Nanobody design against a Microbacterium Ig-like domain

The starting design is a 126-residue nanobody that lies across the strands of its target, an Ig-like domain-containing protein from Microbacterium, perhaps represented here by just one domain. Every structure and binding effect described comes from computation, not measurement.

Target sequence: MLRALDPAESPASDAYRVPWHVDRDDPAHPLIVNESPDALTYVRIHVADGDHAPDRESWGRMGPGESRELCLCGCDLDDTTVTITWFRADGELEWAWAFVL

Starting nanobody: EVQLVESGGGLVQAGDSLRLSCTASGRNANKGFVAWFRQAPGKEREFVSVILLLIGMTDYADSVRGRFSISADSAKNTVYLQMNSLKPEDTAVYYCAVVLENDWHYAYRPGKYDHWGQGTQVTVSS

Predicted starting complex, target first:
């Protein structure tokens, strides 16, 4: 079977941590930072506000220490979920992390 | 808070199919990671399948790959587990679990989940 993610491969996966830091000083404009030493590729942001089609932004490549602001100005923050998806620079496995504000 | 109700379990014969449902209610019910776990008597709870609702990513334990399918109906706040070609070794109590914040890579770990259903029994006779 080919899988984008394989939780059964746990021992190898424990070596990699979620690379993202979210600065919530202004929760309507969180700053998302790649705090890893690696460039991340095909970075995409998925925002769900309410129960309908998610809004998606493509951020492309983010190098170490790079940050981007996400605008949630029109969102109900208590009802907003954000998911980041990305690849590592030399990997074929898609990674995902979901958070709330 | 989120509340989860599983349904659809029962006694079936090997080779049969069942569809389990996990219906969520409460604030944030149709969000985050939803996973199925199962626990056979005398065994530890094991991962079965997961969906990340926002983007539709799914994964499965190797033991069920190709036989089980996870899906969601957002209008009903319900996640389904379609179980085909059932075997006696699939006999277990099946639990659904949810969490709003998780790393996809750790989605198989039961300790990452905040809310759990009460479980529904699936028994597969030979």
């Amino acid at each position: 079977m080919l899988r984008a993610l394989d939780p059964a491969e746990s021992p190898a996966s424990d070596a990699y941590r979620v690379p993202w830091h979210v600065d919530r000083d202004d929760p309507a404009h969180p700053l998302i930072v790649n705090e890893s030493p690696d460039a991340l590729t095909y970075v995409r942001i998925h925002v769900a506000d309410g129960d309908h089609a998610p809004d998606r932004e493509s951020w492309g490549r983010m190098g170490p220490g790079e940050s981007r602001e996400l605008c949630l100005c029109g969102c109900d923050l208590d009802d907003t979920t954000v998911t980041i998806t990305w690849f590592r620079a030399d990997g074929e496995l898609e990674w995902a992390w979901a958070f709330v504000l | 808070e989120v509340q989860l109700v599983e349904s659809g379990g029962g006694l079936v014969q090997a080779g049969d199919s069942l569809r389990l449902s996990c219906t969520a209610s409460g604030r944030n019910a149709n969000k985050g990671f939803v996973a199925w776990f199962r626990q056979a008597p005398g065994k530890e709870r094991e991962f079965v399948s997961v969906i990340l609702l926002l983007i539709g990513m799914t994964d499965y334990a190797d033991s069920v790959r190709g036989r089980f399918s996870i899906s969601a109906d957002s209008a009903k706040n319900t996640v389904y587990l379609q179980m085909n070609s059932l075997k006696p070794e699939d006999t277990a109590v099946y639990y659904c679990a949810v969490v709003l914040e998780n790393d996809w890579h750790y989605a198989y770990r039961p300790g990452k989940y905040d809310h759990w259903g009460q479980g529904t029994q699936v028994t597969v006779s030979s």

Numbering runs sequentially along each chain and follows no antibody scheme. In CDR3, the binder's Asn102 and Trp104 make backbone-to-backbone hydrogen bonds with the target's Ala98 and Ala96, as neighboring strands do in a sheet. In CDR2, Leu54 rests against the target's His46, Val47, Ala48 and Pro54. Salt bridges join the binder's Lys31, Asp62 and Arg109 to the target's Asp79, Arg3 and Asp14, respectively. Each trial makes one or more replacements in the binder and is compared with the baseline, the best design up to that point.

What does L54K/Y106G/Y108D do to the starting design? It gives a predicted loss, and the model cannot place the variant reliably. Leu54 occupies a largely nonpolar patch around the target's Val47, Ala48 and Pro54, where a charged lysine plausibly fits poorly. The two CDR3 tyrosines only graze the target near its Ser13, though they may support their own loop. The loss cannot be assigned to any one replacement.

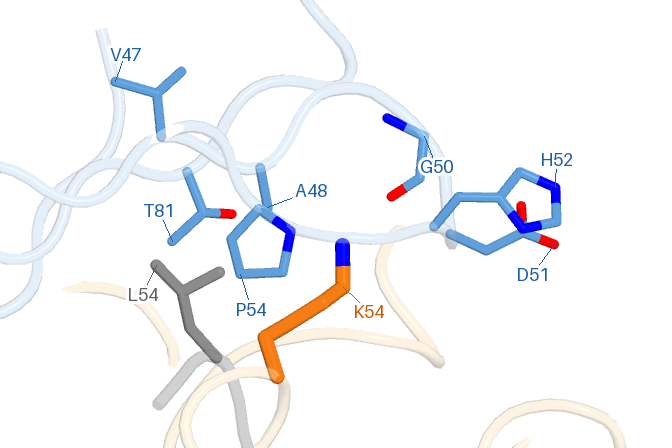
L54K overlaid on the earlier pose near the target's Val47, Ala48 and Pro54, with the old side chain gray, the new one orange and target residues blue. These views use one predicted model apiece and draw its polar contacts as dashes; the description keeps to bonds found in a majority of the models.

How does I55Y/M57R/H105V fare? The calculation disfavors it and finds no dependable binding position. In the baseline, Ile55 touches the target's His46, Met57 touches its Ala96, and His105 hydrogen-bonds to its Ser13 while leaning on its Trp95. Valine cannot make that side-chain bond, and the CDR2 replacements add bulk and charge, but their effects are inseparable here.

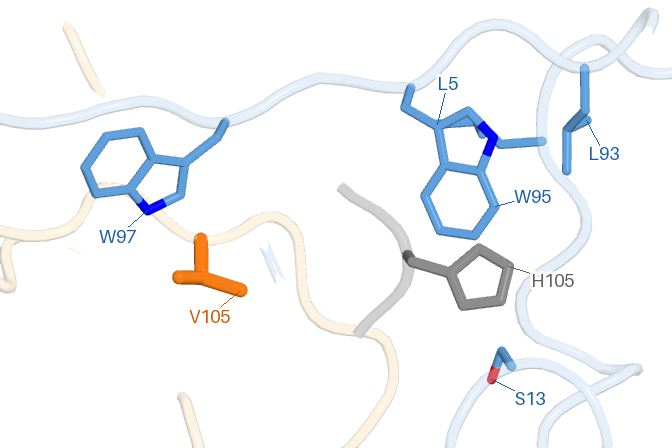
H105V overlaid on the earlier pose, with the target's Ser13, Leu93 and Trp95.

What about E101N/Y106L/R109Y, all in CDR3? This set is expected to reduce affinity, and its placement is uncertain. Glu101 lies against the target's Phe99 and Val100 and hydrogen-bonds to the latter's backbone, which the shorter asparagine might not manage. Tyrosine at 109 also lacks the charge needed for the salt bridge to the target's Asp14. Either could matter, as could the loss of the Tyr106 ring.

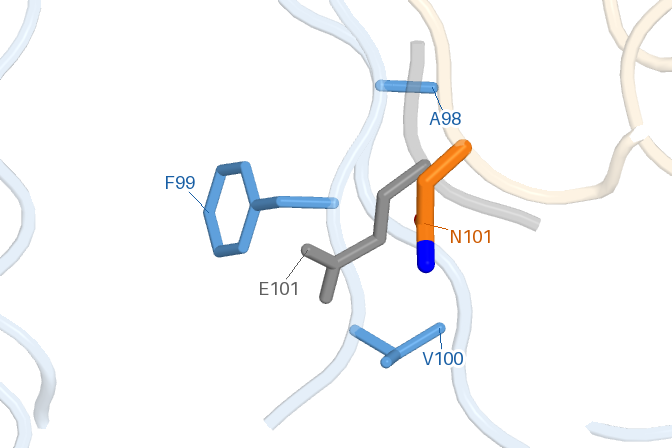
E101N beside the target's Ala98, Phe99 and Val100.

Suppose the replacements are I55T/E101V/D103L: what follows? By the model, the variant is less likely to bind, and no trustworthy complex emerges. Threonine offers the target's His46 less nonpolar surface than Ile55 does, valine removes the polar side chain beside the target's Val100, and leucine replaces an aspartate that touches its Val18. The result judges only the combination.

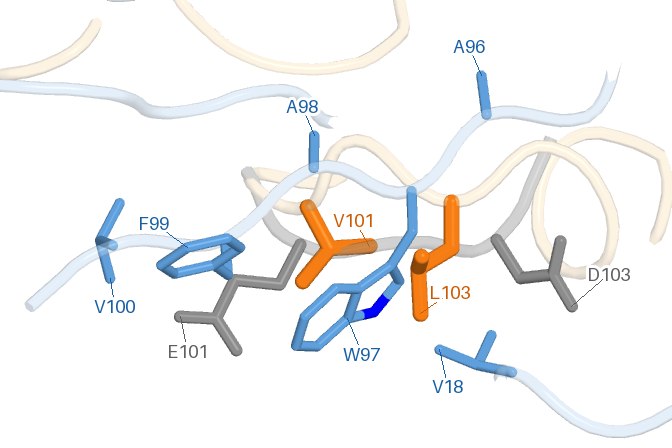
D103L and E101V overlaid on the earlier pose, with the target's Val18, Trp97, Phe99 and Val100.

What happens with Y106P alone? The result is a predicted loss, with the binding position unresolved. Tyr106 merely brushes the target's Ser13, Asp14 and Tyr16, so direct contacts explain little. Proline restricts the backbone and lacks an amide hydrogen, and it may distort CDR3.

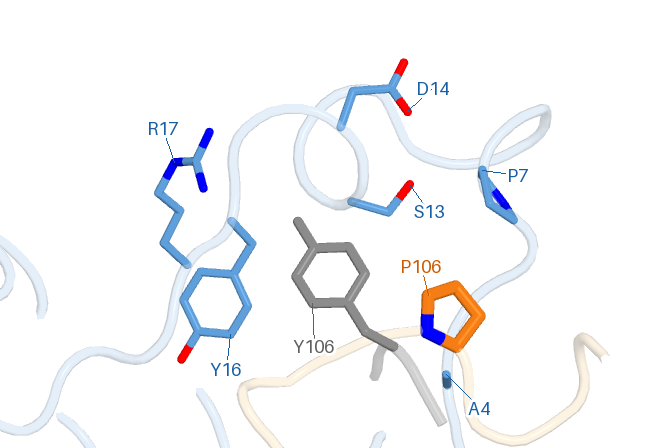
Y106P near the target's Ser13, Asp14 and Tyr16.

How does the model treat F33Y in CDR1? The replacement is disfavored, and the variant cannot be positioned with confidence. Phe33 sits against the target's Ala98, beside the backbone pairing. Tyrosine adds only a hydroxyl, which suggests that this spot lacks either room or a partner for a polar tip.

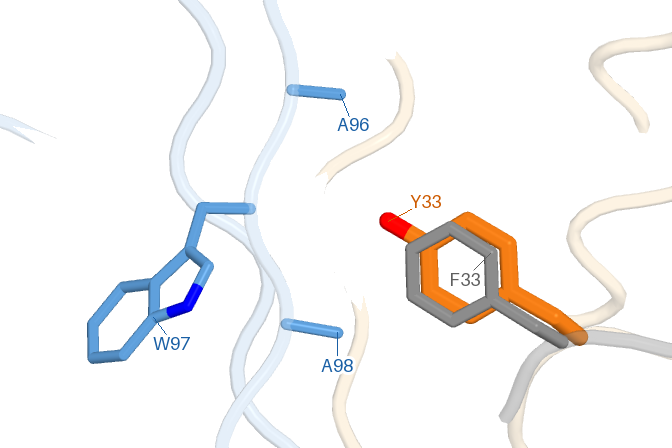
F33Y next to the target's Ala96, Trp97 and Ala98.

What comes of the aromatic set L54F/N102Y/Y108W? Affinity is expected to fall, and the model settles on no reliable arrangement. Every side chain grows: at 54 against the target's His46 and Pro54, at 102 where the backbone bonds to its Ala98, and at 108, in faint contact with its Pro7 and Ser10. Crowding is a reasonable guess, although its location is unknown.

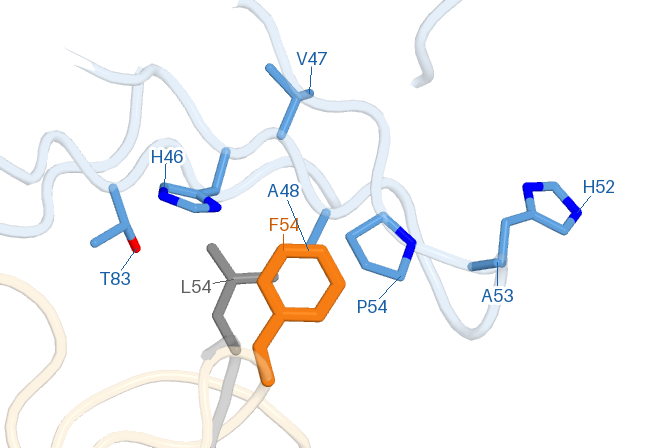
L54F among the target's His46, Val47, Ala48 and Pro54.

What is the effect of L52M in CDR2? The calculation gives a loss and leaves the placement in doubt. Leu52 has only slight contact with the target's Thr83, Ala96 and Ala98, which does not explain the result. Perhaps branched leucine supports the binder's surface better than flexible methionine does.

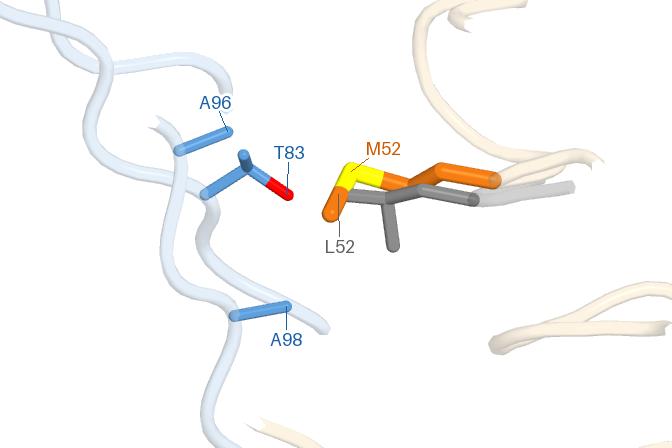
L52M facing the target's Thr83, Ala96 and Ala98.

Where does L52N/N102T/Y108W land? It is less likely to bind than the baseline, according to the model, which again finds no convincing complex. Asparagine brings a polar group near the target's Ala96 and Ala98, threonine puts a branch next to the backbone bond with Ala98, and tryptophan enlarges a marginal contact. Any of them could be responsible.

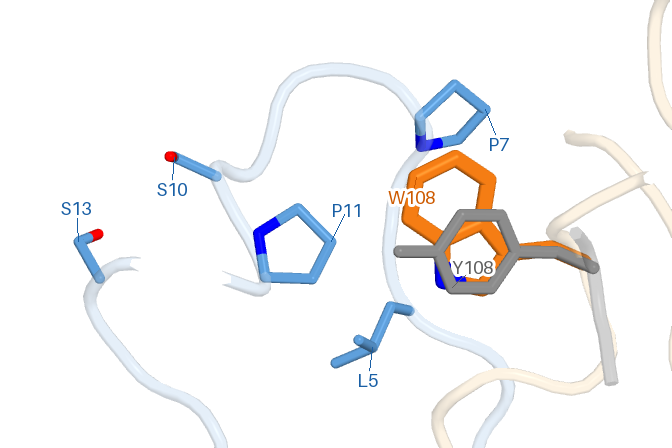
Y108W near the target's Pro7, Ser10, Pro11 and Ser13.

How does D59L/E101T/R109G compare? It is a predicted loss with no reliable placement. Asp59 skims the target's Met1 and Arg3, Glu101 bonds to its Val100 backbone, and Arg109 pairs with its Asp14. All these charges disappear together, so lost polar contacts are a plausible but unproven cause. The starting design remains the baseline.

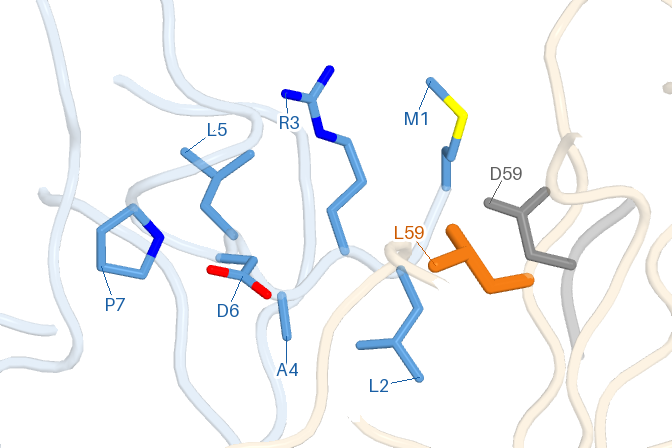
D59L beside the target's N-terminal stretch from Met1 to Pro7.

What does N102G do? It is expected to enhance affinity. Glycine keeps the backbone hydrogen bond that asparagine makes to the target's Ala98, while the binder shifts its position. Since that bond is present in both, the benefit probably comes from relieving crowding or from backbone angles that glycine adopts more easily. N102G joins the baseline.

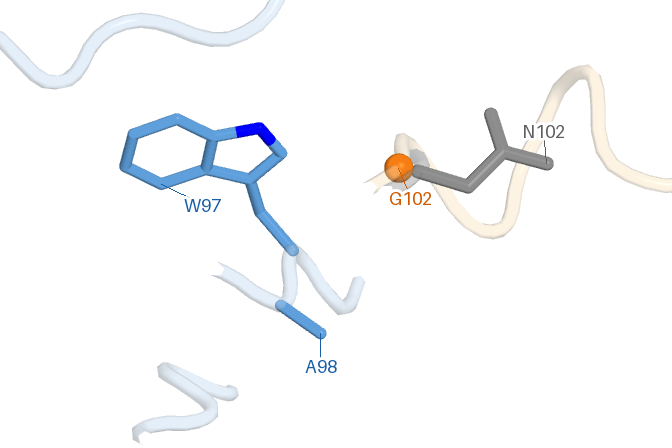
N102G alongside the target's Trp97 and Ala98.

With Gly102 in place, what does D103L do? It brings a large predicted gain. Asp103 touches only the target's Val18, whereas leucine reaches Val18, Trp86, Trp95 and Trp97. A nonpolar side chain likely suits this hydrophobic pocket far better than a carboxylate, which is costly to strip of water.

Elsewhere, the binder's Leu54 and Ile55 gain contact with the target's Val82 and Thr83, and His105 bonds to the target's Glu94 backbone. The binder's Arg27 and Lys31 lose their bonds to the backbone of the target's Asp78 and Asp79. D103L is carried forward. Its earlier appearance in a disfavored set, with Asn102 still present, shows how companions or background can hide a useful replacement.

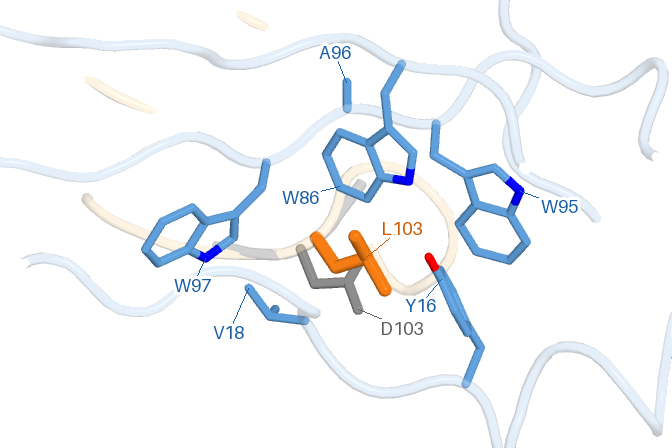
D103L among the target's Val18, Trp86, Trp95 and Trp97.

How does this baseline respond to L52T/L54Y/Y106K? The calculation strongly disfavors the variant. Thr52 makes no lasting contact, and Tyr54 keeps the target's Ala48 and Pro54 but loses His46, Val82 and Thr83. In the baseline, Tyr106 now hydrogen-bonds along the target's backbone from Ser13 to Tyr16, and lysine retains only the Tyr16 bond.

The binder shifts, gaining CDR1 contacts with the target's Asp76 and Asp78 while CDR3 loses contacts with its Leu2, Leu93 and Trp95. The new polar contacts apparently do not repay what is lost, though no single replacement can be blamed.

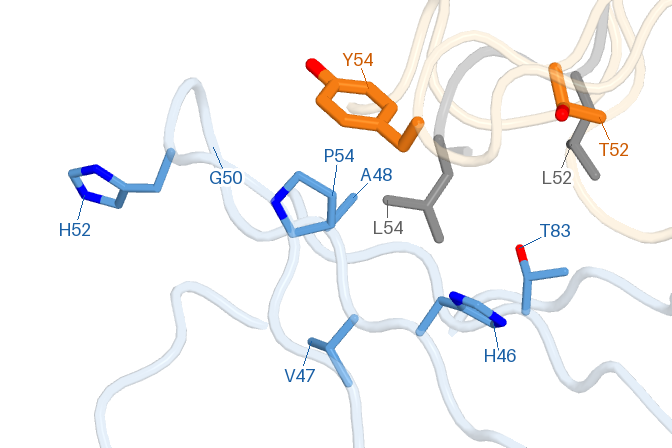
L54Y and L52T, with the target's His46, Ala48, Pro54 and Thr83.

What does D59H change? Predicted binding stays about level. Asp59 lies against the target's Arg3, while histidine meets its Asp6 and Pro7 in a shifted complex. The binder's Trp104 and His105 gain contacts with the target's Leu5 and Pro7 but give up those with Leu2, Leu93 and Glu94. This looks like an even trade around an adaptable N-terminal segment, and the baseline keeps Asp59.

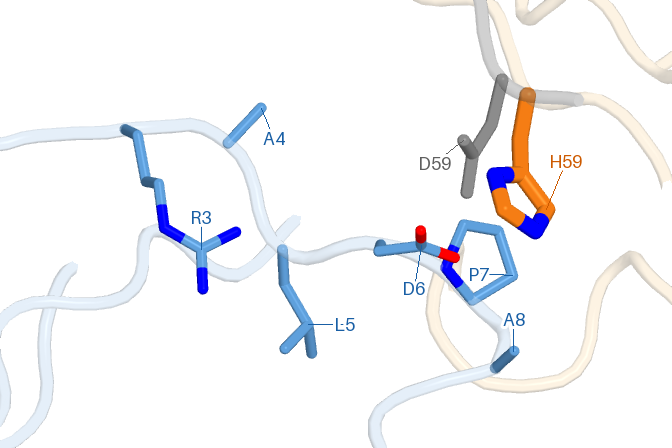
D59H near the target's Arg3, Asp6 and Pro7.

What follows from G102S? The model makes this variant far less likely to bind and cannot place it dependably. Serine has the backbone groups needed to bond to the target's Ala98, so even its small side chain appears to interfere, through either space or backbone geometry.

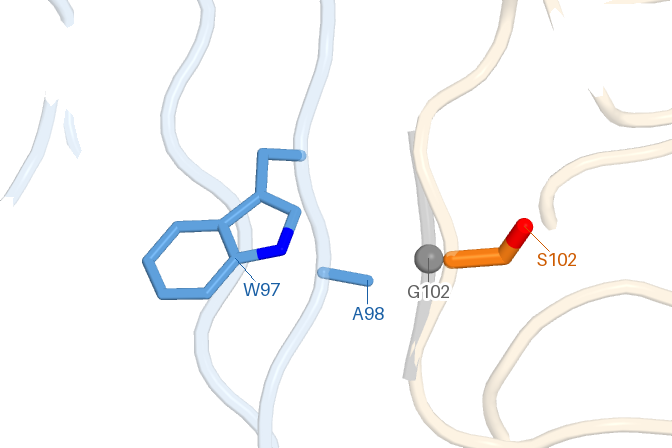
G102S alongside the target's Trp97 and Ala98.

How does L103V perform? It is expected to reduce affinity. Valine still touches the target's Trp95 but no longer reaches Val18, Trp86 or Trp97, and a new contact between the binder's Leu100 and the target's Val100 does not compensate. Both side chains are nonpolar, so the pocket seems to require leucine's reach as well.

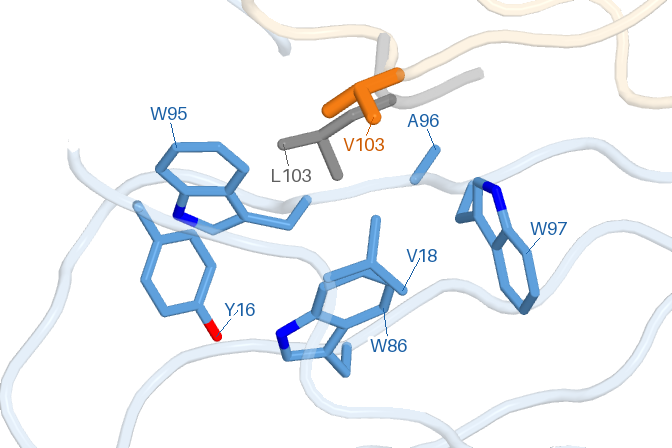
L103V with the target's Val18, Trp86, Trp95 and Trp97.

What is the outcome of G102I? A large loss is predicted, and the complex is left undefined. Isoleucine branches close to the backbone, right where Gly102 bonds to the target's Ala98. Nonpolar character, so useful one position along, does not appear to make a side chain acceptable here.

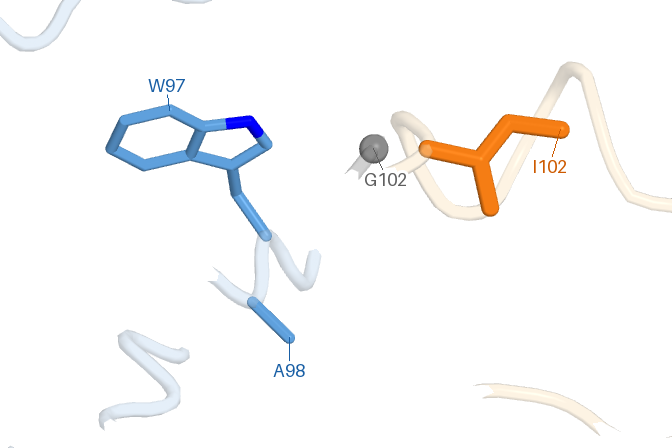
G102I beside the target's Trp97 and Ala98.

And G102F? It is heavily disfavored by the calculation, with no credible placement. The ring might seem a partner for the target's nearby Trp97, but serine, isoleucine and phenylalanine all fare badly, and glycine also outperforms asparagine. The simplest inference is that the pairing with the target's Ala98 works best with no side chain here. Gly102 stays.

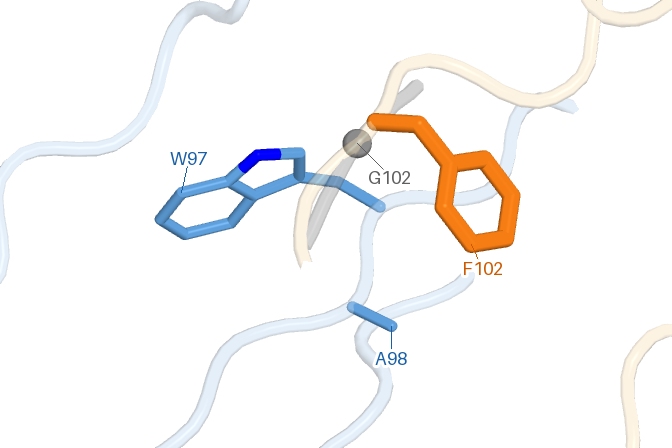
G102F next to the target's Trp97 and Ala98.

What does F33I/M57R/T58I do? It yields a predicted gain. Met57 only grazes the target's Ala96, whereas arginine forms a salt bridge with its Glu94 and a hydrogen bond to that residue's backbone. Ile33 keeps the contact with the target's Ala98, and position 58 has no persistent contact before or after. The binder's Leu52 settles against the target's Thr83 and Leu54 adds Val47 and Thr81, while Glu101 loses its bond to the target's Val100 backbone.

The new charge pair is an appealing explanation, but no variant isolates it, and M57R also appeared in an earlier disfavored set. All three replacements enter the baseline.

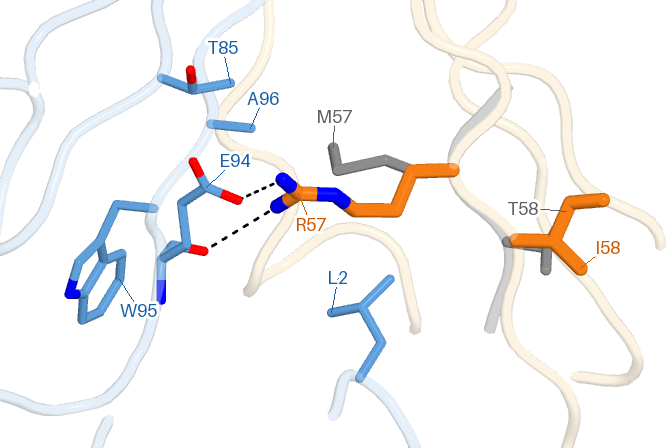
M57R and T58I near the target's Leu2, Glu94, Trp95 and Ala96.

The best design overall is therefore F33I/M57R/T58I/N102G/D103L. It has a confidently modelled interface and a large predicted gain over the start.

Final nanobody: EVQLVESGGGLVQAGDSLRLSCTASGRNANKGIVAWFRQAPGKEREFVSVILLLIGRIDYADSVRGRFSISADSAKNTVYLQMNSLKPEDTAVYYCAVVLEGLWHYAYRPGKYDHWGQGTQVTVSS

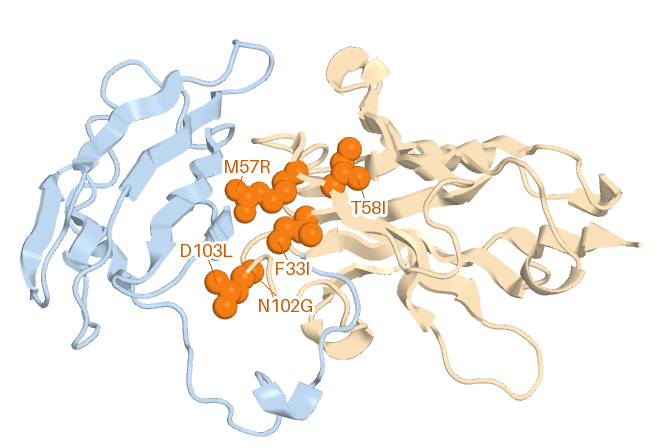
The whole final complex, with the target pale blue, the binder pale orange and side chains that differ from the start as orange spheres.

For this target, the predictions favor a CDR3 that pairs its backbone with the target's Ala96 and Ala98, using Trp104 and a glycine at 102. Next to that glycine they favor a nonpolar side chain with leucine's reach at 103, entering the pocket of the target's Val18, Trp86 and Trp95. These two replacements have the clearest support, since each is tested alone.

Around that core, the favored design keeps Leu54 on the patch formed by the target's His46 to Ala48, Pro54 and Thr81 to Thr83, with Leu52 and Ile55 alongside. It has a nonpolar residue at 33 over the target's Ala98, Tyr106 bonding to the target's Tyr16 backbone, and Arg57 opposite the target's Glu94, although the evidence for several of these comes from combined replacements. Position 59 accepts aspartate or histidine about equally. The predictions argue against side chains at 102, aspartate or the shorter valine at 103, tyrosine at 33, methionine at 52 and proline at 106, and more tentatively against lysine or an aromatic ring at 54.